Substitutions in a nanobody against ribosome-binding factor A

The target is bacterial ribosome-binding factor A: MFRYKRSERVQELLLEELSKMVQHELKDPRIGFVTLTRIDLTDNLKHARVFVSIMGTDQVREESLKGLNSAKGFLRSQLGKRLYLKAIPELDFKLDASGDQVDRITQLLRQIHKDDDE

The starting nanobody, numbered sequentially rather than by an antibody scheme, is: EVQLVESGGGLVQPGGSLRLSCAASGFTFDDFGMSWVRQAPGKGLEWVATVFRGGILTDYVDSVKGRFTISRDNAKKSLYLQMNSLRAEDTAVYYCAAIQQVAKPGSILKAYRGQGTLVTVSS

Structure prediction before any mutation:
């Protein structure tokens, strides 16, 4: 690998800022329990696939992706206001591999049960 | 400060119905997904249903689909579970839970849980 991976540093910046905006600024009722897990950014920085993990059934995951992708123009515009980048990539939200997303809900709730006991 | 208070549990015969309620305070209700989970005697926690913020998108475990309906009233900061066609296997303590809808990479979702209300389905 002979080129410095500037895309990796940009991916980390995009991931942090997108997580904040999805958490605080999107009100779309289709969006479920979402974790942004990684971003695959093209070397020319024009396109970003944003991978998300979503707790729930396949139906909820489909609806959540629909909501996220409907907001991609808004999110891209907000990134341009917040980041020092030459160009802000076009966004496309994709599911990360997810097989046991319903089980993650029960795992999370077991953790809060233990915390409440303390 | 954060409180989730369940009510509406009781003893009911198989085939009967109950409606559970959960009153929430101490957090921004509209920003959280709301869930019901249950714990049968001697068993672990089982997720039952979720209604997400906005009140439109819902999700259910297969064993309760068609029998249970989750809903929320954001103005009253309340969560509901309508349980119909109850079976003995539905006997459990039912907990109201509030779960943050978005997590940062490397973080877990913030969550709160109530003390529970007992539902007993028995002849």
């Amino acid at each position: 690998m002979f080129r410095y991976k500037r895309s990796e540093r940009v991916q980390e910046l995009l991931l942090e800022e997108l997580s904040k905006m999805v958490q605080h600024e999107l009100k779309d009722p289709r969006i479920g329990f979402v974790t942004l897990t990684r971003i695959d950014l093209t070397d020319n920085l024009k396109h970003a696939r944003v991978f998300v993990s979503i707790m729930g059934t396949d139906q909820v995951r489909e609806e959540s992706l629909k909501g996220l992708n409907s907001a991609k123009g808004f999110l891209r515009s907000q990134l341009g206001k917040r980041l020092y980048l030459k160009a802000i990539p076009e966004l496309d939200f994709k599911l990360d591999a997810s097989g046991d997303q319903v089980d993650r809900i029960t795992q999370l709730l077991r953790q809060i049960h233990k915390d409440d006991d303390e | 400060e954060v409180q989730l208070v369940e009510s509406g549990g009781g003893l009911v015969q198989p085939g009967g119905s109950l409606r559970l309620s959960c009153a929430a305070s101490g957090f921004t209700f509209d920003d959280f997904g709301m869930s019901w989970v249950r714990q049968a005697p001697g068993k672990g926690l089982e997720w039952v249903a979720t209604v997400f913020r906005g009140g439109i998108l819902t999700d259910y475990v297969d064993s309760v689909k068609g029998r249970f309906t989750i809903s929320r009233d954001n103005a009253k900061k309340s969560l509901y579970l309508q349980m119909n066609s109850l079976r003995a296997e539905d006997t459990a303590v039912y907990y109201c839970a509030a779960i943050q809808q978005v997590a940062k990479p490397g973080s877990i979702l913030k969550a709160y849980r109530g003390q529970g209300t007992l539902v007993t389905v028995s002849s």

All structures and outcomes here are computed, and none has been checked by experiment.

The first variant changes binder phenylalanine 52 to asparagine and glutamine 101 to valine. Phe52, in CDR2, rests against target Gly32, Phe33 and Val60. Gln101, in CDR3, touches target Phe33 and hydrogen-bonds to the backbone of Ile31, Gly32 and Val34. The predicted complex appears far less stable than the starting one, which remains the running best. No reliable pose emerges. Both substitutions may uncover target Phe33, but their effects cannot be separated.

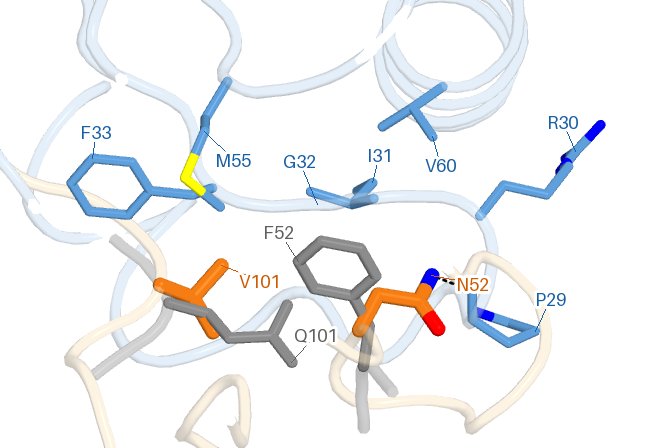
Phenylalanine 52 to asparagine and glutamine 101 to valine near target Gly32, Phe33 and Val60, with old side chains gray, new ones orange and target residues blue. Each close-up shows one of several predicted models, with close polar atoms joined by dashes; the text goes by what most predictions agree on, which may be fewer bonds.

Aspartate 59 to leucine replaces a CDR2 residue that hydrogen-bonds to target Thr57 and touches Val60. The substitution is predicted to harm binding. The binder's placement becomes uncertain, perhaps because a hydrophobic side chain suits this partly polar spot poorly.

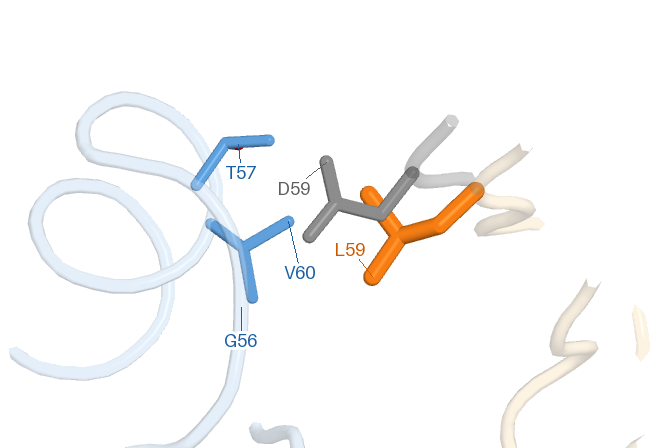
Aspartate 59 to leucine beside target Gly56, Thr57 and Val60.

Proline 105 to alanine alters a CDR3 residue lying against target Leu15. The computed effect is favorable, and this variant becomes the running best. Ala105 touches target Thr37 and forms a backbone hydrogen bond with Leu36, while binder Leu109 loses its packing against target Phe33 and Met55. Unlike proline, alanine has a backbone NH, which probably lets CDR3 pair further along the target's strand.

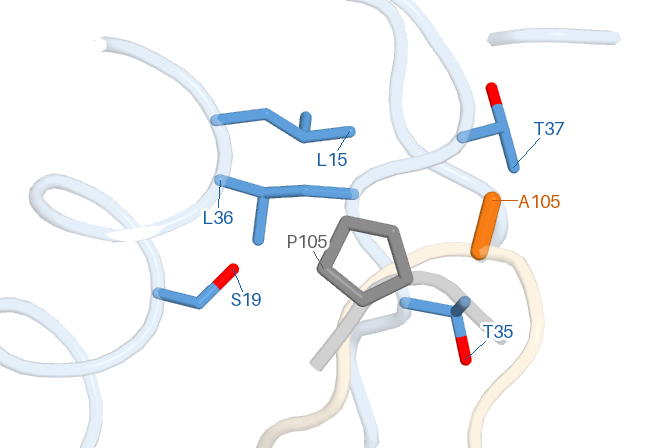
Proline 105 to alanine with target Leu15, Leu36 and Thr37.

With Ala105 in place, aspartate 59 to isoleucine replaces the binder's hydrogen-bond partner for target Thr57. This is a weaker predicted binder than the running best. Ile59 only grazes target Gly56, Thr57 and Val60. Like leucine, it seems to give up polarity without gaining useful packing.

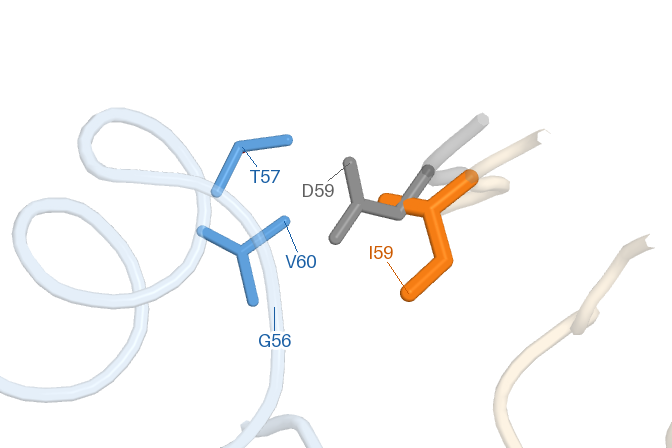
Aspartate 59 to isoleucine beside target Gly56, Thr57 and Val60.

Glycine 33 to arginine adds a long, charged side chain in CDR1, where the glycine just brushes target Phe33. The variant shows a large loss in predicted affinity. It has no dependable pose, possibly because arginine finds no room.

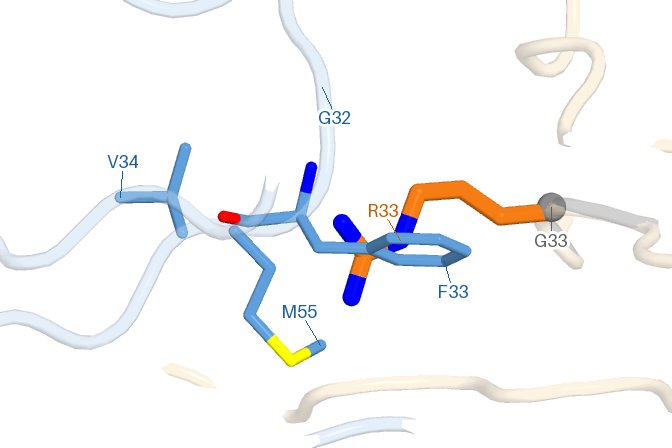
Glycine 33 to arginine, overlaid on the earlier design's pose, near target Phe33 and Met55.

Glycine 33 to tryptophan puts an aromatic ring at that same binder position beside target Phe33. Following this substitution, the nanobody is expected to bind far more weakly. Again no clear pose results. Tryptophan is uncharged, so bulk is the likelier shared problem.

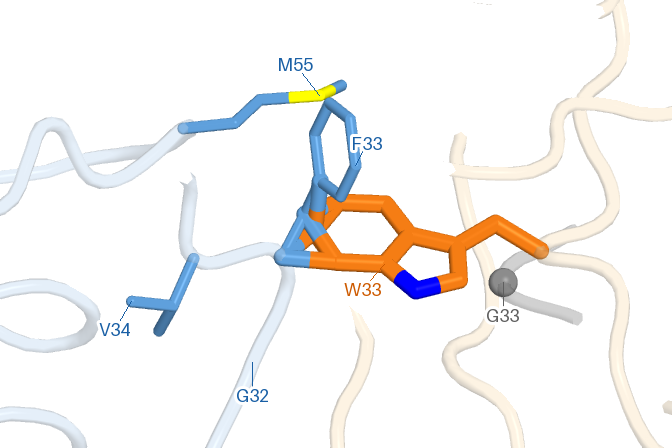
Glycine 33 to tryptophan near target Phe33, Val34 and Met55.

Glutamine 100 to valine changes a CDR3 residue in only faint contact with target Gln23 and Phe33. The modelled complex appears far less stable than the running best. Its geometry is uncertain, and those faint contacts do not explain the loss.

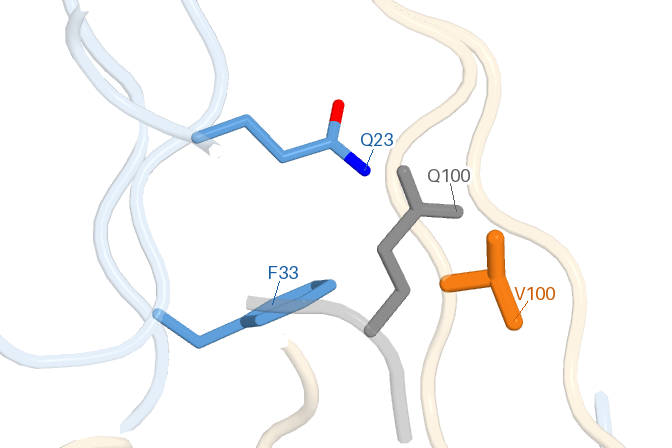
Glutamine 100 to valine with target Gln23 and Phe33.

Lysine 104 to tryptophan replaces a CDR3 residue that lies against target Leu15 and forms a salt bridge with Glu16. For predicted binding, the substitution is roughly inconsequential, and lysine stays. Trp104 spreads over target Leu15, Glu16, Ser19 and Leu36, so broader packing may offset the lost charge pair.

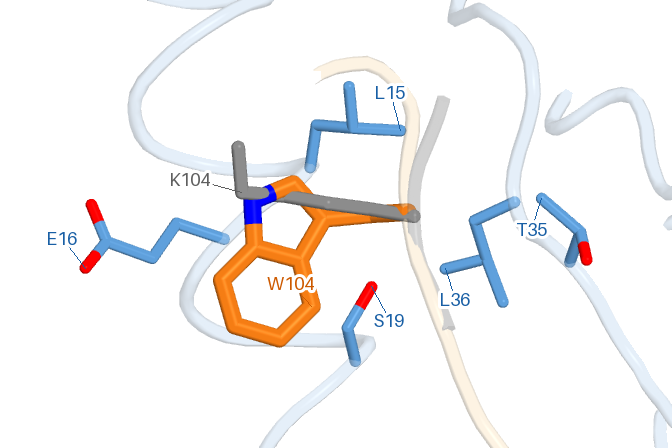
Lysine 104 to tryptophan with target Leu15, Glu16, Ser19 and Leu36.

Binder glycine 33 to arginine now comes with phenylalanine 52 to methionine. Both original residues border target Phe33, and Phe52 also meets target Gly32 and Val60. The computed effect is strongly unfavorable, with no trustworthy pose. Arginine alone already does comparable damage, so little can be learned about methionine.

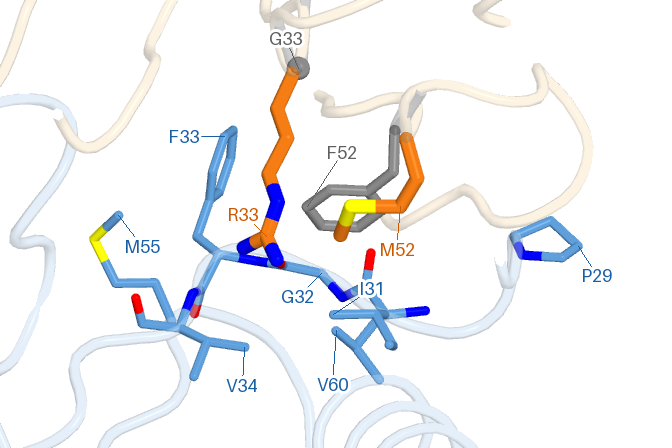
Glycine 33 to arginine and phenylalanine 52 to methionine, overlaid on the earlier design's pose, near target Gly32, Phe33 and Val60.

Isoleucine 99 to tyrosine and glutamine 101 to leucine both alter CDR3. Ile99 contacts target Phe33 and Ile105, while Gln101 bonds to the target backbone around Phe33. This is a far weaker predicted binder than the running best. It cannot be placed reliably. Tyrosine may crowd its site, or leucine may fit the target's loop poorly.

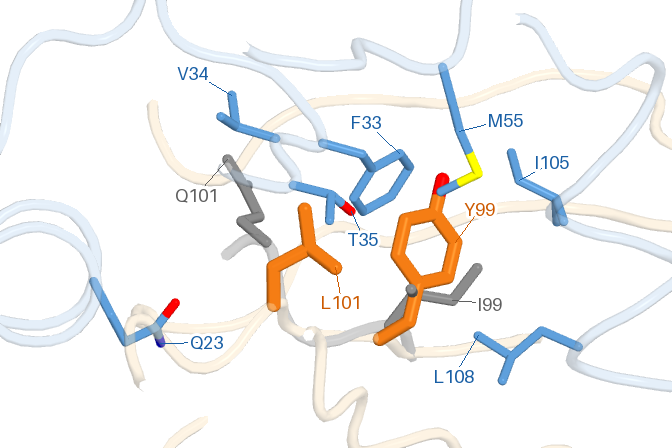
Isoleucine 99 to tyrosine and glutamine 101 to leucine, overlaid on the earlier design's pose, near target Phe33, Val34 and Ile105.

The next variant changes glutamine 101 to tyrosine, at that same spot by target Phe33, and isoleucine 108 to asparagine, where CDR3 skims target Leu108. Predicted affinity is about unchanged, and neither is kept. Tyr101 retains the backbone bond to target Val34 and lies against Gly32 and Phe33, while binder Asn108 makes only glancing contacts. Ring packing may compensate for glutamine's lost hydrogen bonds.

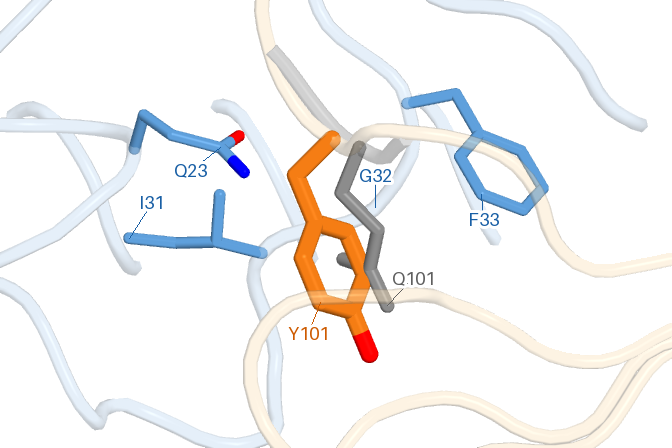
Glutamine 101 to tyrosine with target Ile31, Gly32 and Phe33.

Alanine 103 to tyrosine and alanine 105 to valine enlarge CDR3 residues whose backbones pair with the target strand at Val34 and Leu36. The nanobody is expected to bind about as strongly as before, so the running best stands. The pairing persists, with Tyr103 against target Thr35 and Val105 against target Thr37. Reliance on backbone bonds probably explains this tolerance.

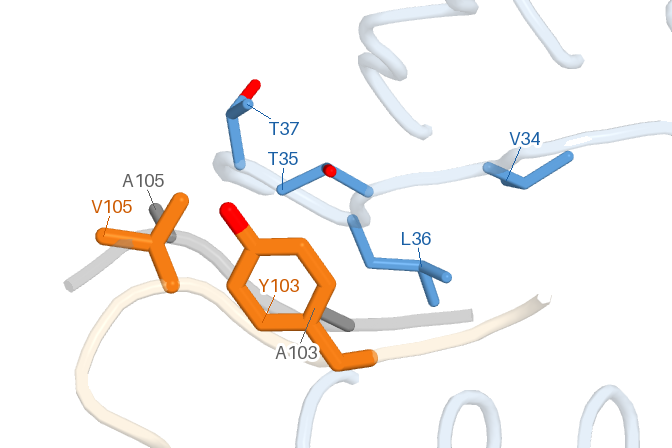
Alanine 103 to tyrosine and alanine 105 to valine along target Val34 to Thr37.

Glutamine 100 to tyrosine and leucine 109 to tryptophan replace CDR3 residues with marginal contacts, the first to target Gln23 and Phe33, the second to target Val34, Met55 and Leu108. The predicted complex appears far less stable than the running best. No convincing pose is available to explain why. Both variants lacking binder Gln100 fare badly, hinting that it supports the loop's shape, though tryptophan could also be responsible here.

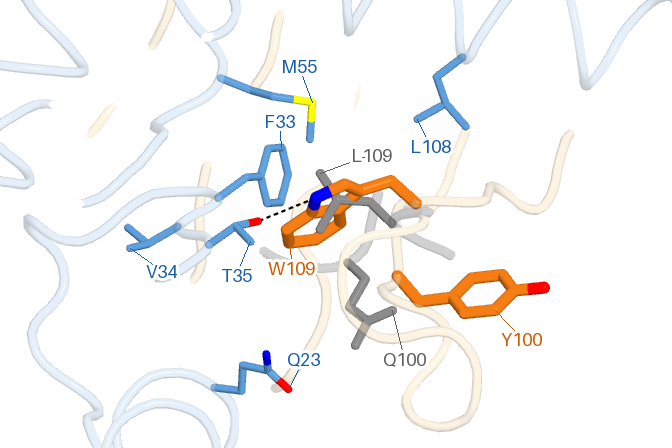
Glutamine 100 to tyrosine and leucine 109 to tryptophan near target Gln23, Phe33, Met55 and Leu108.

Isoleucine 56 to methionine changes a CDR2 contact with target Pro29, and alanine 111 to leucine changes a CDR3 contact with target Leu108. The pair makes little difference to computed binding and is not carried forward. Met56 still meets target Pro29, and Leu111 additionally reaches target Gln111. Neighboring contacts are both gained and lost, and may balance out.

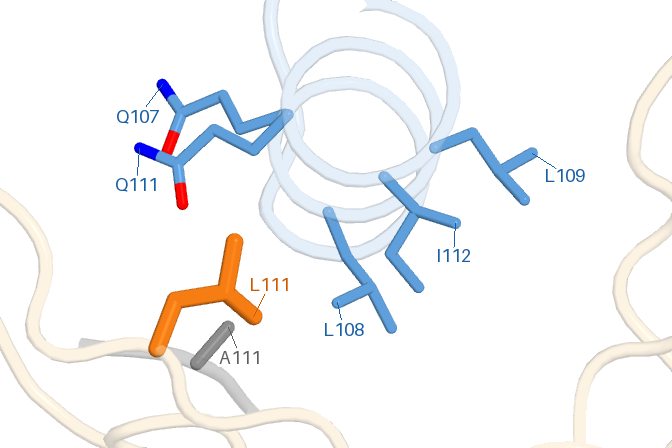
Alanine 111 to leucine with target Leu108, Gln111 and Ile112.

Aspartate 31 to glutamate lengthens a CDR1 residue that now hardly reaches target Gln23, and glycine 54 to threonine fills a CDR2 position with no consistent contact. The predicted effect is favorable, and both join Ala105 in the running best. Glu31 hydrogen-bonds to target His24 and Thr54 rests on target Pro29, although binder Asp59 loses its bond to the target's Thr57 backbone. Added reach at either position could account for the gain.

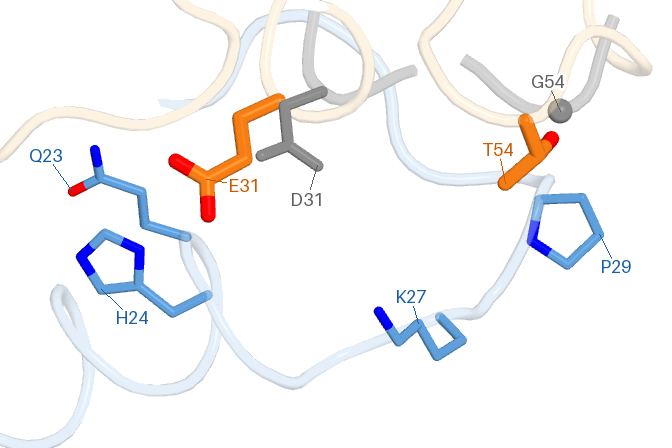
Aspartate 31 to glutamate and glycine 54 to threonine with target Gln23, His24 and Pro29.

Glycine 33 to lysine places a flexible, charged side chain where CDR1 lightly touches target Phe33. The variant shows a large loss in computed affinity. It yields no credible pose, consistent with the lack of space inferred for arginine and tryptophan.

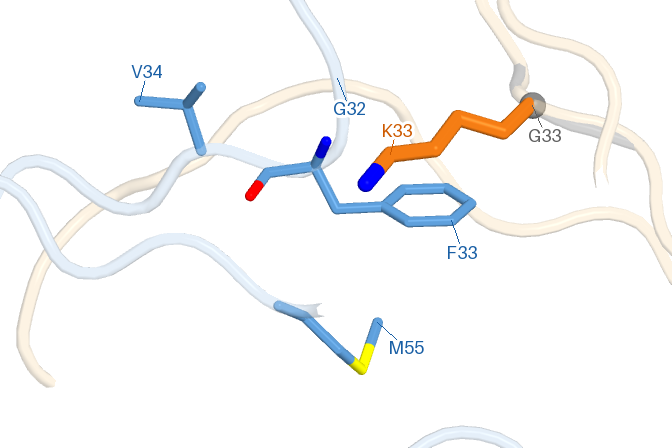
Glycine 33 to lysine, overlaid on the earlier design's pose, near target Phe33 and Met55.

Alanine 103 to arginine comes with alanine 111 to glycine, both in CDR3. Ala103 pairs with the backbone of target Val34 and Leu36, and Ala111 sits against target Leu108 and Ile112. Following these substitutions, the nanobody is predicted to bind more strongly and becomes the running best. Arg103 keeps the pairing and adds contact with target Thr35. Gly111 scarcely touches the target, while binder Ile99 gains contact with target Leu109. Tyr103 also reached Thr35 in a variant that brought no gain, so the helix settling differently may matter, but neither substitution is tested alone.

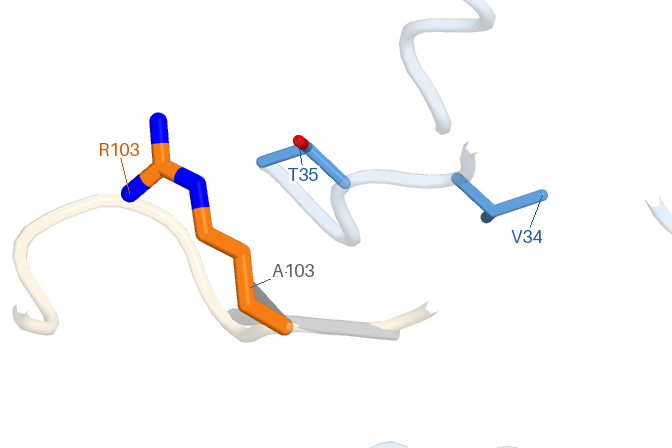
Alanine 103 to arginine with target Val34 and Thr35.

Isoleucine 56 to phenylalanine and glutamine 101 to phenylalanine replace binder residues that touch target Pro29 and the stretch from Ile31 to Val34, respectively. The modelled complex appears about as stable as the running best, which is retained. Phe56 has no lasting target contact, while Phe101 covers target Gly32 and Phe33 and keeps the bond to Val34. As with tyrosine, a flat ring seems able to stand in for glutamine.

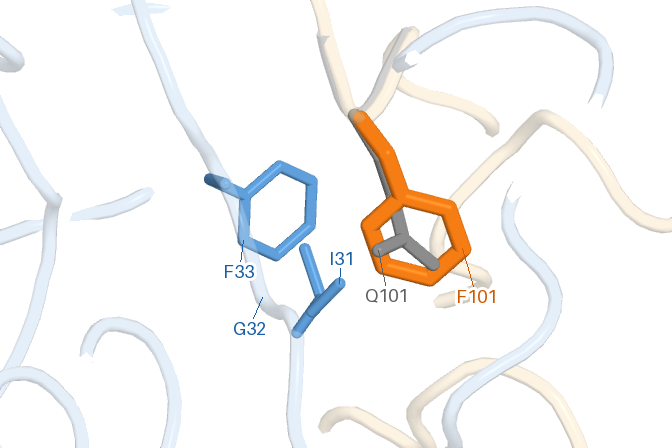
Glutamine 101 to phenylalanine with target Ile31, Gly32 and Phe33.

The best design overall carries Glu31, Thr54, Arg103, Ala105 and Gly111. It has a confidently modelled interface and is predicted to bind far better than the start: EVQLVESGGGLVQPGGSLRLSCAASGFTFDEFGMSWVRQAPGKGLEWVATVFRTGILTDYVDSVKGRFTISRDNAKKSLYLQMNSLRAEDTAVYYCAAIQQVRKAGSILKGYRGQGTLVTVSS

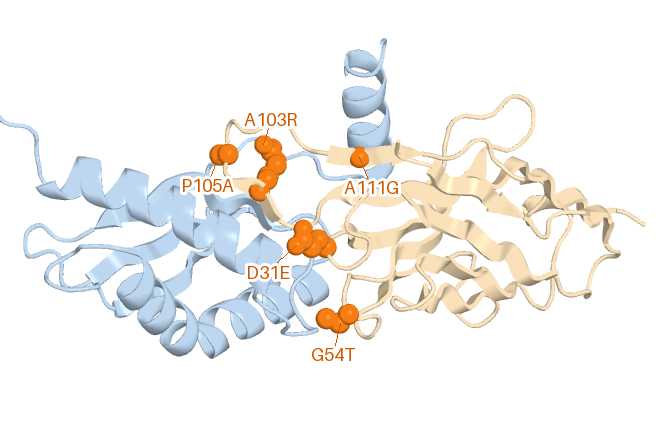
The whole final complex, with the target pale blue, the binder pale orange and side chains that differ from the start as orange spheres.

The predictions favor a binder whose CDR3 backbone pairs with target Val34 and Leu36. That calls for a residue with a backbone NH, such as alanine, instead of proline at binder position 105, while position 103 accepts large side chains. Around target Phe33, they favor keeping binder Phe52 and Ile99, with glutamine or an aromatic ring at 101. Hydrophobic binder residues Val37, Leu45, Trp47 and Ile99 meet the target helix from Ile105 to Leu109. Glutamate at binder position 31 with threonine at 54 is favored as a pair, as is arginine at 103 with glycine at 111.

In the binder, the predictions argue against large side chains at 33, hydrophobic replacements for Asp59 and replacing Gln100. Valine and leucine at 101 are also suspect, though they appear only alongside other substitutions. Gly33 and Gln100 suggest that a residue with little target contact is not necessarily free to change.